Client: One methionine stands out on my target, lying against both the first and third helices of my minibinder. The target is an ANTAR domain-containing protein from Rhizobium oryziradicis, possibly just one domain of it.

Target sequence: MAMSDNIHLERWALERAHNIMLHEGMSLMNAAQWLDKQQTRKSTQNLRDAIQRSLIDAAMLKKPAAPTDETGNS

Starting binder: LSDFFERVGNFLLRFIRLLRSGRATLESVRELRRELERIIREFEEEAEEAPEEEKEEAEIKKHLLEALKEAIEAFEEILEFVERRRRA

A model of the two together, with the target as the first chain:
Amino acid sequence: MAMSDNIHLERWALERAHNIMLHEGMSLMNAAQWLDKQQTRKSTQNLRDAIQRSLIDAAMLKKPAAPTDETGNS
Amino acid sequence: LSDFFERVGNFLLRFIRLLRSGRATLESVRELRRELERIIREFEEEAEEAPEEEKEEAEIKKHLLEALKEAIEAFEEILEFVERRRRA
């Protein structure tokens, strides 16, 4: 149903963003705190790449086929 | 800016906590974006007057802030796209 799909899509986006910021954002913060110029540039690129993939995934909106049977929905 | 990394760290933790809560709204994300833009403006004013020895640190801080700004803006776009699809 449309309501259920919207909740899953919104949750997907929030969980994806949370994981990106937790891993790539914190790595970038650490590199910058250590004043490591090379690592800061690498972490910035990693963060941009992760965000770009999320934007592409959102624009395509391919439905995940696997979890349609409420198995993880309790 | 003596507490620059503490202030940016607090911003990042607030952002992560908001995303984790599952209750992020466009309004709450915009408030965080405005806070980050304020930090950026204050930083840019200080970076213009930075002594030569601190210019490399200022560039690293600038990269950090720009990357965080791009991240929050991109996430805002994702949320706007999700909401528009809900209405369509």

Consultant: That is the target's Met29, part of a largely helical, nonpolar face with charged edges. All structures and binding effects here are predicted by computation, not measured.

Client: What does p.Glu70Tyr do in the binder's third helix?

Consultant: Computed binding stays about level. Glu70 forms a salt bridge with the target's Arg48, whereas tyrosine packs against Arg48 and Ile51. Packing may compensate for the lost charge pair. The starting design remains the baseline, our best so far.

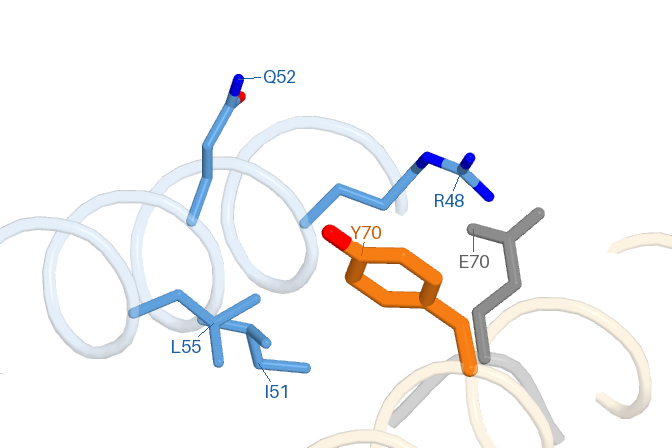
The p.Glu70Tyr site, with the old side chain gray, the new one orange, and target Arg48, Ile51, Gln52 and Leu55 blue. Each close-up shows one of several predicted models, with close polar atoms joined by dashes; the text goes by what most predictions agree on, which may be fewer bonds.

Client: And p.Ala67Leu + p.Phe81Asp, in the same helix?

Consultant: That is a far poorer predicted binder, and we keep neither substitution. Ala67 rests on the target's Thr44, while Phe81 has no consistent contact. The variant cannot be placed reliably on the target. Leucine might crowd the interface, or aspartate might destabilize the helix, but this round cannot separate them.

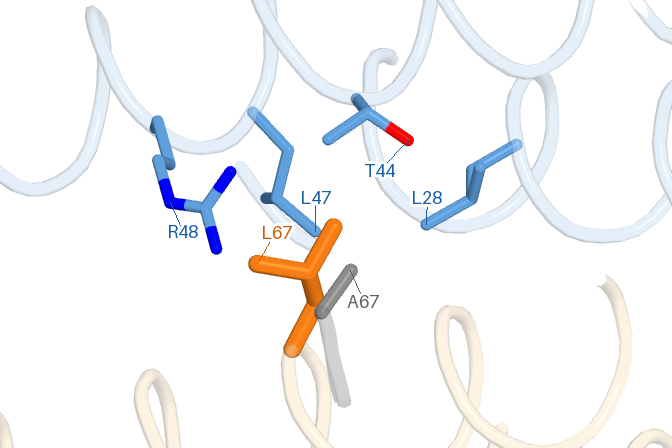
The p.Ala67Leu site with target Leu28, Thr44, Leu47 and Arg48.

Client: What about p.Ala67Pro?

Consultant: The modelled interaction gets stronger, making this the new baseline. Proline keeps alanine's contact with the target's Thr44 and adds Leu28 and Leu47. Nearby, the backbone of binder His63 gains a hydrogen bond to Thr44. Proline often disrupts helices, but here its compact ring seems to fill a nonpolar hollow.

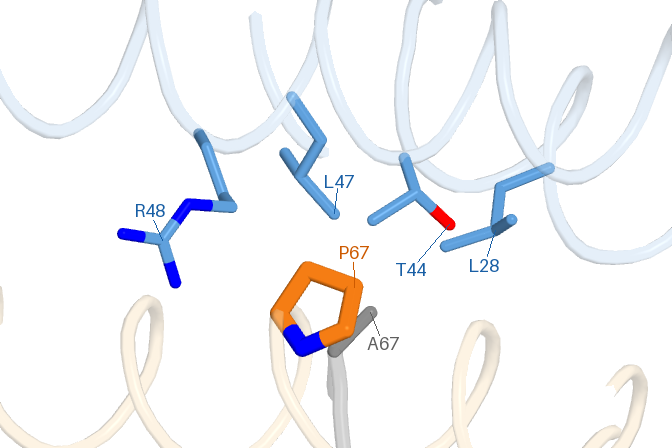
The p.Ala67Pro site with target Leu28, Thr44, Leu47 and Arg48.

Client: How does p.Leu19Ala + p.Ala71Lys fare?

Consultant: Computed binding goes down sharply, so the baseline stands. Leu19, in the first helix, covers the target's Ala17, His18 and Met21, and Ala71, in the third, touches its Ile51. No trustworthy arrangement emerges for the variant. Removing nonpolar bulk and burying a charge are both plausible causes.

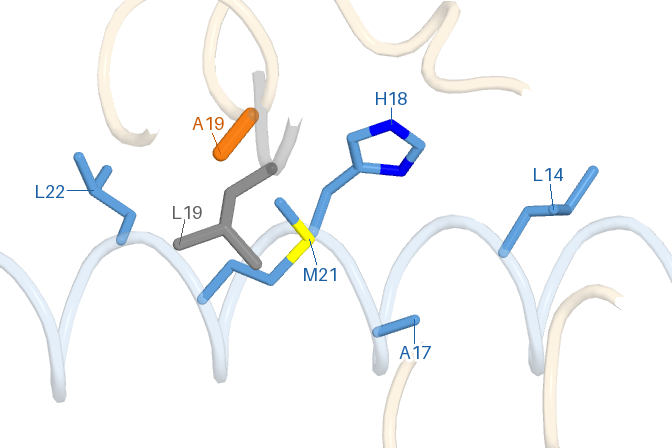
The p.Leu19Ala site with target Leu14, Ala17, His18, Met21 and Leu22.

Client: What happens with p.Leu36Phe + p.Val82Ile?

Consultant: We get a better predicted binder, and both substitutions join the baseline. Position 36, in the second helix, makes no lasting target contact with either residue. Isoleucine at 82, in the third, meets the target's Leu9 and Glu10 just as valine does. Contacts elsewhere come and go, so the helices may settle differently, but neither substitution can take the credit alone.

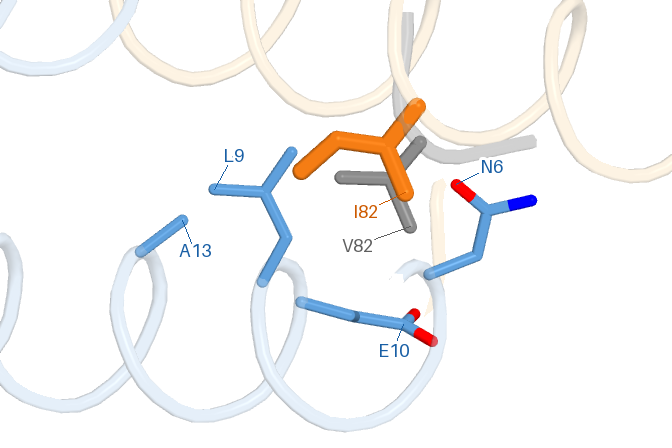
The p.Val82Ile site with target Asn6, Leu9, Glu10 and Ala13.

Client: Does p.Glu56Asp matter?

Consultant: The modelled interaction hardly changes, and we keep glutamate. Glu56, in the third helix, only grazes the target's Lys37, while aspartate forms a salt bridge with it. Water competes for exposed charges, which may explain why the pairing adds so little.

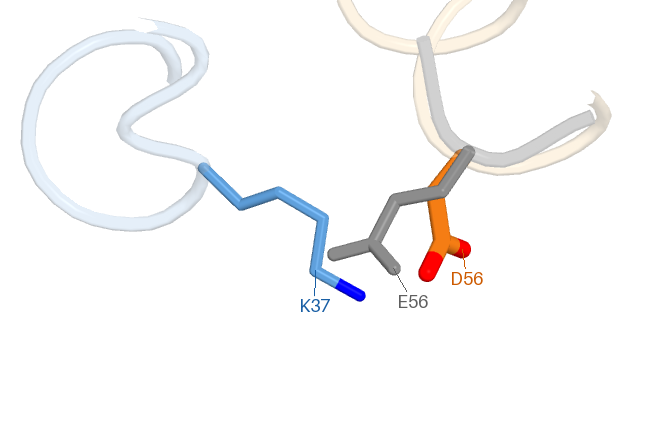
The p.Glu56Asp site with target Lys37.

Client: And p.Leu64Phe + p.Arg85Glu?

Consultant: The modelled interaction gets much weaker, so both are dropped. Phenylalanine touches the same target residues as Leu64: Leu28, Met29 and Ala32. At the third helix's far end, Arg85 brushes the target's Asn6, Leu9, Leu61 and Lys62, and glutamate brushes only Asn6 and Lys62. Binder Val8 and Leu13 also lose target Met29 and Met26, respectively. The ring may push the first helix away, though the charge reversal could contribute too.

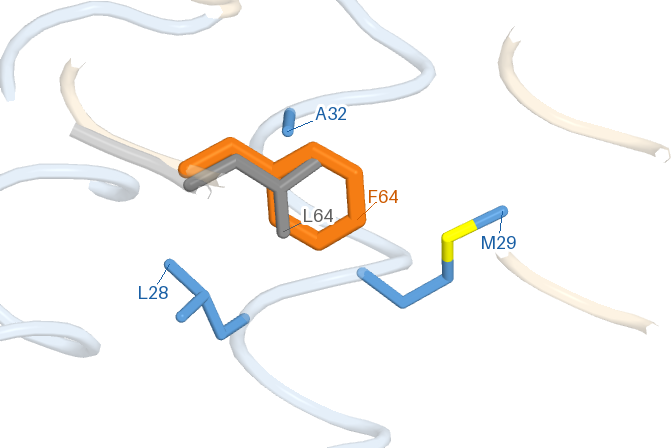
The p.Leu64Phe site with target Leu28, Met29 and Ala32.

Client: What comes of p.Phe75Leu?

Consultant: Computed binding goes up, and this becomes the baseline. Phe75, in the third helix, lies on the target's Ala17, Ile20 and Met21, whereas leucine sits against Ala13, Leu14 and Ala17. Binder Leu12, Ile60 and Phe81 also pick up target Met21, Thr40 and Leu9, respectively. The smaller side chain probably lets the surfaces fit more closely.

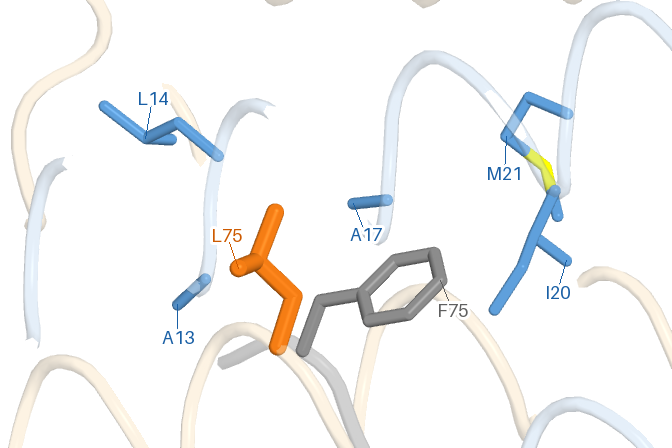
The p.Phe75Leu site with target Ala13, Leu14, Ala17, Ile20 and Met21.

Client: What about p.Leu13Asn in the first helix?

Consultant: It is an about equally good predicted binder, and leucine stays. Leu13 packs against the target's Met26, which polar asparagine scarcely reaches. That contact may be peripheral, or its loss may be offset by binder Ile78 gaining target Leu9.

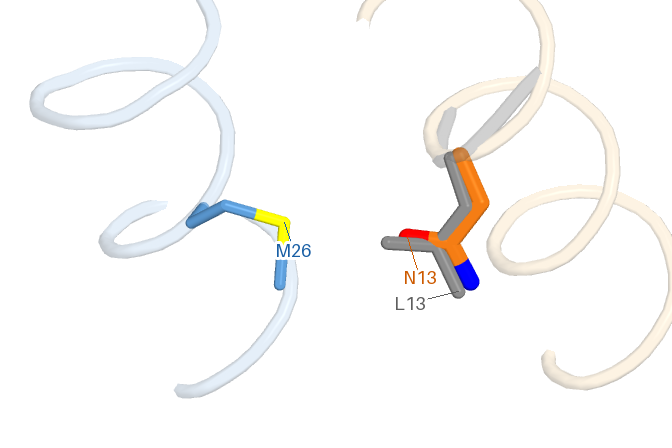
The p.Leu13Asn site with target Met26.

Client: And p.Gly9Arg, a turn earlier?

Consultant: Computed binding holds steady, as does the baseline. Glycine hardly meets the target's Met29, while arginine lies along it and hydrogen-bonds to Asn30 and Gln33. The cost of immobilizing a long, flexible side chain may cancel those gains.

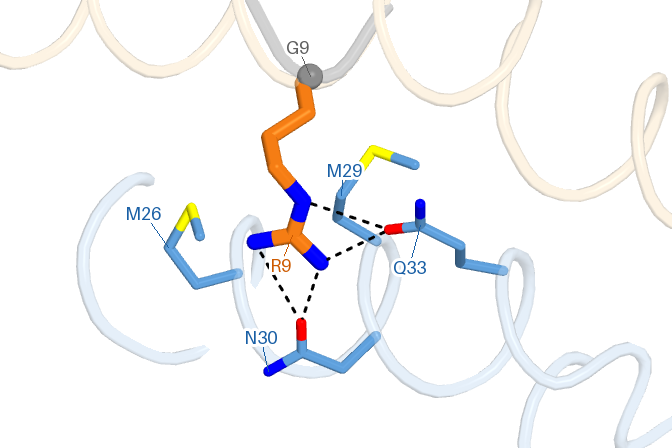
The p.Gly9Arg site with target Met26, Met29, Asn30 and Gln33.

Client: How does p.Arg20Lys compare?

Consultant: The modelled interaction is much the same, so arginine remains. Both residues lean on the target's His18 from the end of the first helix, suggesting that either long, positive side chain serves.

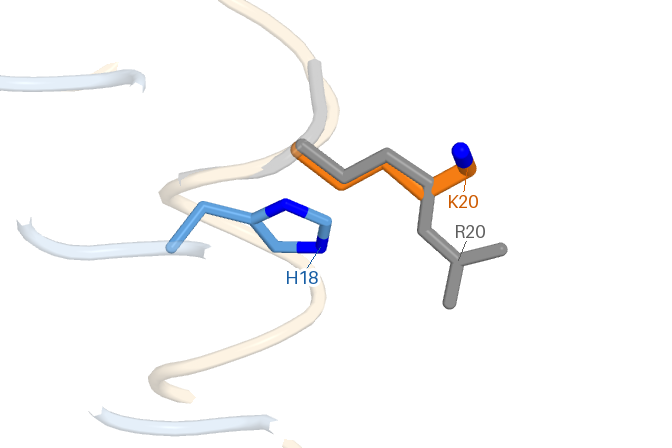
The p.Arg20Lys site with target His18.

Client: What does p.His63Glu do in the third helix?

Consultant: Computed binding barely moves, and the baseline keeps histidine. Glutamate gives up histidine's packing on the target's Arg41 and forms no salt bridge in return. The hydrogen bond to target Thr44 survives, as it uses the binder's backbone.

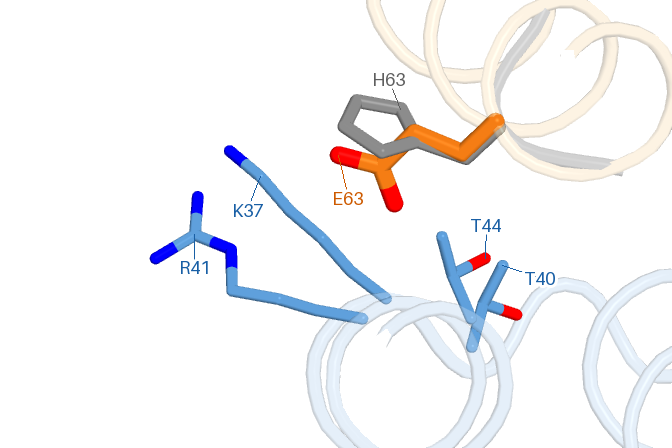
The p.His63Glu site with target Lys37, Thr40, Arg41 and Thr44.

Client: And p.Phe81Tyr?

Consultant: This is neither a better nor a poorer predicted binder, so it is not carried forward. Both rings pack against the target's Leu9 and Lys62. Tyrosine adds a hydrogen bond to the backbone of Lys62, while binder Arg85 loses target Asn6, perhaps an even trade.

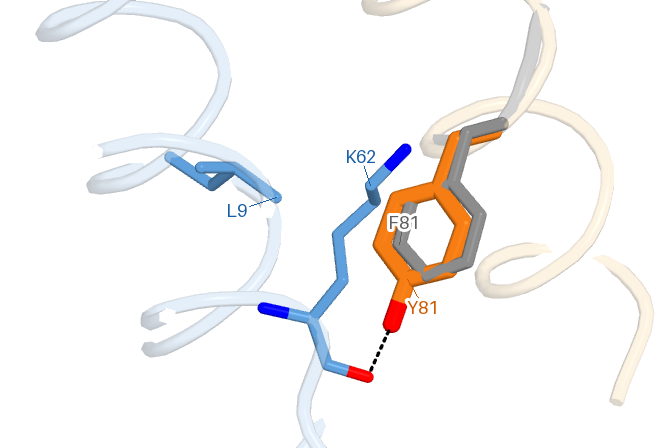
The p.Phe81Tyr site with target Leu9 and Lys62.

Client: What is the effect of p.Ile60Gln?

Consultant: Computed binding goes down steeply, and isoleucine stays. From the third helix, Ile60 nestles among the target's Ala32, Leu35, Lys37 and Thr40, but glutamine retains only Lys37. Distant contacts shift as well, with binder Phe81 losing target Leu9. Since this substitution comes alone, it is good evidence that the pocket favors a branched, nonpolar side chain over a polar amide.

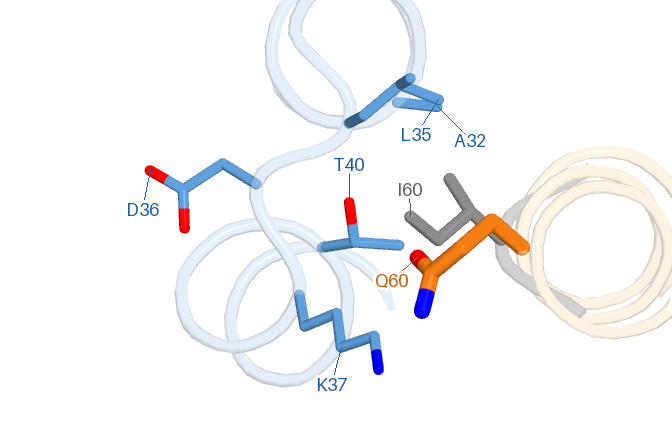
The p.Ile60Gln site with target Ala32, Leu35, Asp36, Lys37 and Thr40.

Client: How about p.Ile16Val + p.His63Thr?

Consultant: The modelled interaction gets weaker, leaving the baseline in place. Ile16, in the first helix, spans the target's Met21, Leu22 and Met26, and the shorter valine misses Met26. Threonine swaps histidine's packing on target Arg41 for Thr40 and Thr44, keeping the backbone hydrogen bond. Because position 63 tolerates glutamate, I suspect the valine, but this round does not isolate it.

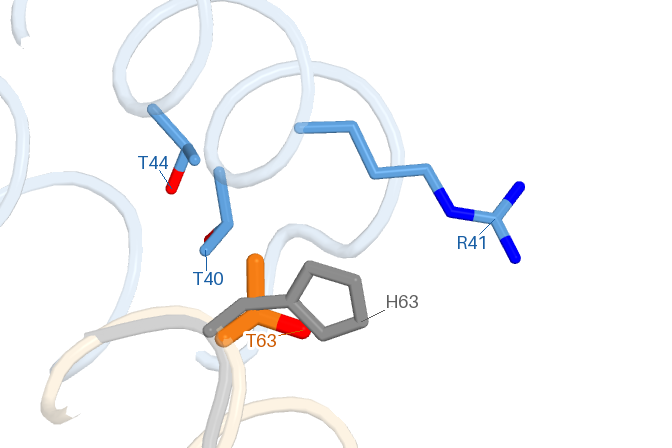
The p.His63Thr site with target Thr40, Arg41 and Thr44.

Client: And p.His63Ala?

Consultant: Computed binding is essentially unchanged, and so is the baseline. Alanine loses the target's Arg41 but preserves the backbone hydrogen bond to Thr44. As with glutamate, the histidine ring appears dispensable.

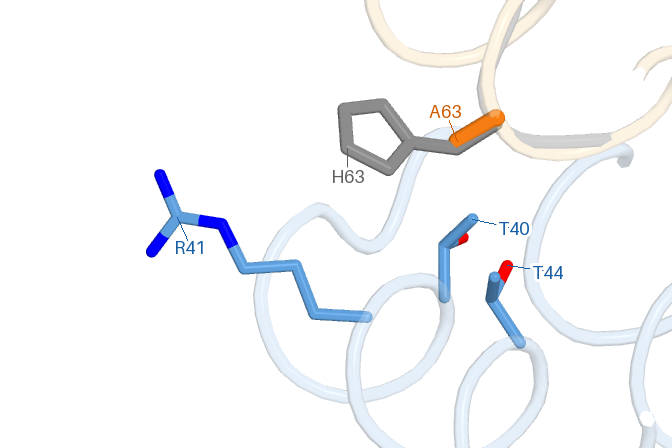
The p.His63Ala site with target Thr40, Arg41 and Thr44.

Client: Which design comes out best overall?

Consultant: The one carrying p.Leu36Phe + p.Ala67Pro + p.Phe75Leu + p.Val82Ile. It is a far better predicted binder than the starting design, and its interface is modelled with confidence.

Its sequence is: LSDFFERVGNFLLRFIRLLRSGRATLESVRELRREFERIIREFEEEAEEAPEEEKEEAEIKKHLLEPLKEAIEALEEILEFIERRRRA

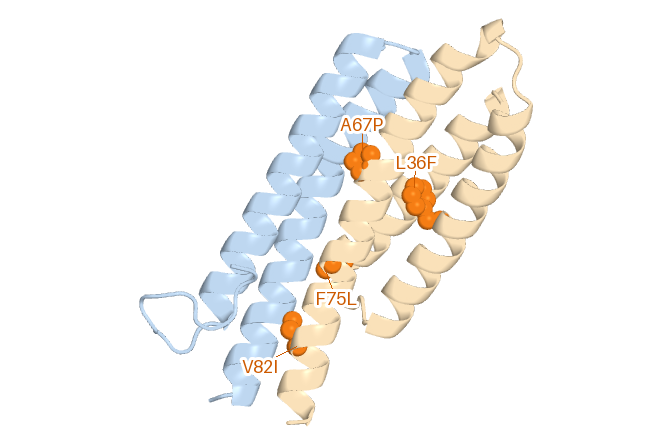
The whole final complex, with the target pale blue, the binder pale orange, and side chains that differ from the start as orange spheres.

Client: So what does this target want from a binder?

Consultant: The predictions favor well-fitted nonpolar side chains along two helices. In the binder's first helix, Phe5, Val8, Leu12, Phe15, Ile16 and Leu19 cover the patch around target Met21, Met26 and Met29, though none is tested alone. In the third, Leu64 meets target Leu28, Met29 and Ala32, and Ile82 meets Leu9 and Glu10.

The clearest preferences are in that third helix: branched isoleucine at 60 by target Ala32 and Leu35, compact proline at 67 by Leu28, Thr44 and Leu47, and leucine over phenylalanine at 75 by Ala13, Leu14 and Ala17. Binder positions 9, 13, 20, 56, 63 and 70 tolerate change, position 81 accepts either ring tried, and extra hydrogen bonds or salt bridges there bring no clear predicted gain.

Above all, the predictions argue against polar glutamine at binder position 60. More tentatively, since these come paired with other substitutions, they discourage shrinking 16 or 19, enlarging 64, leucine at 67, charge at 71 or 81, and reversing the charge at 85.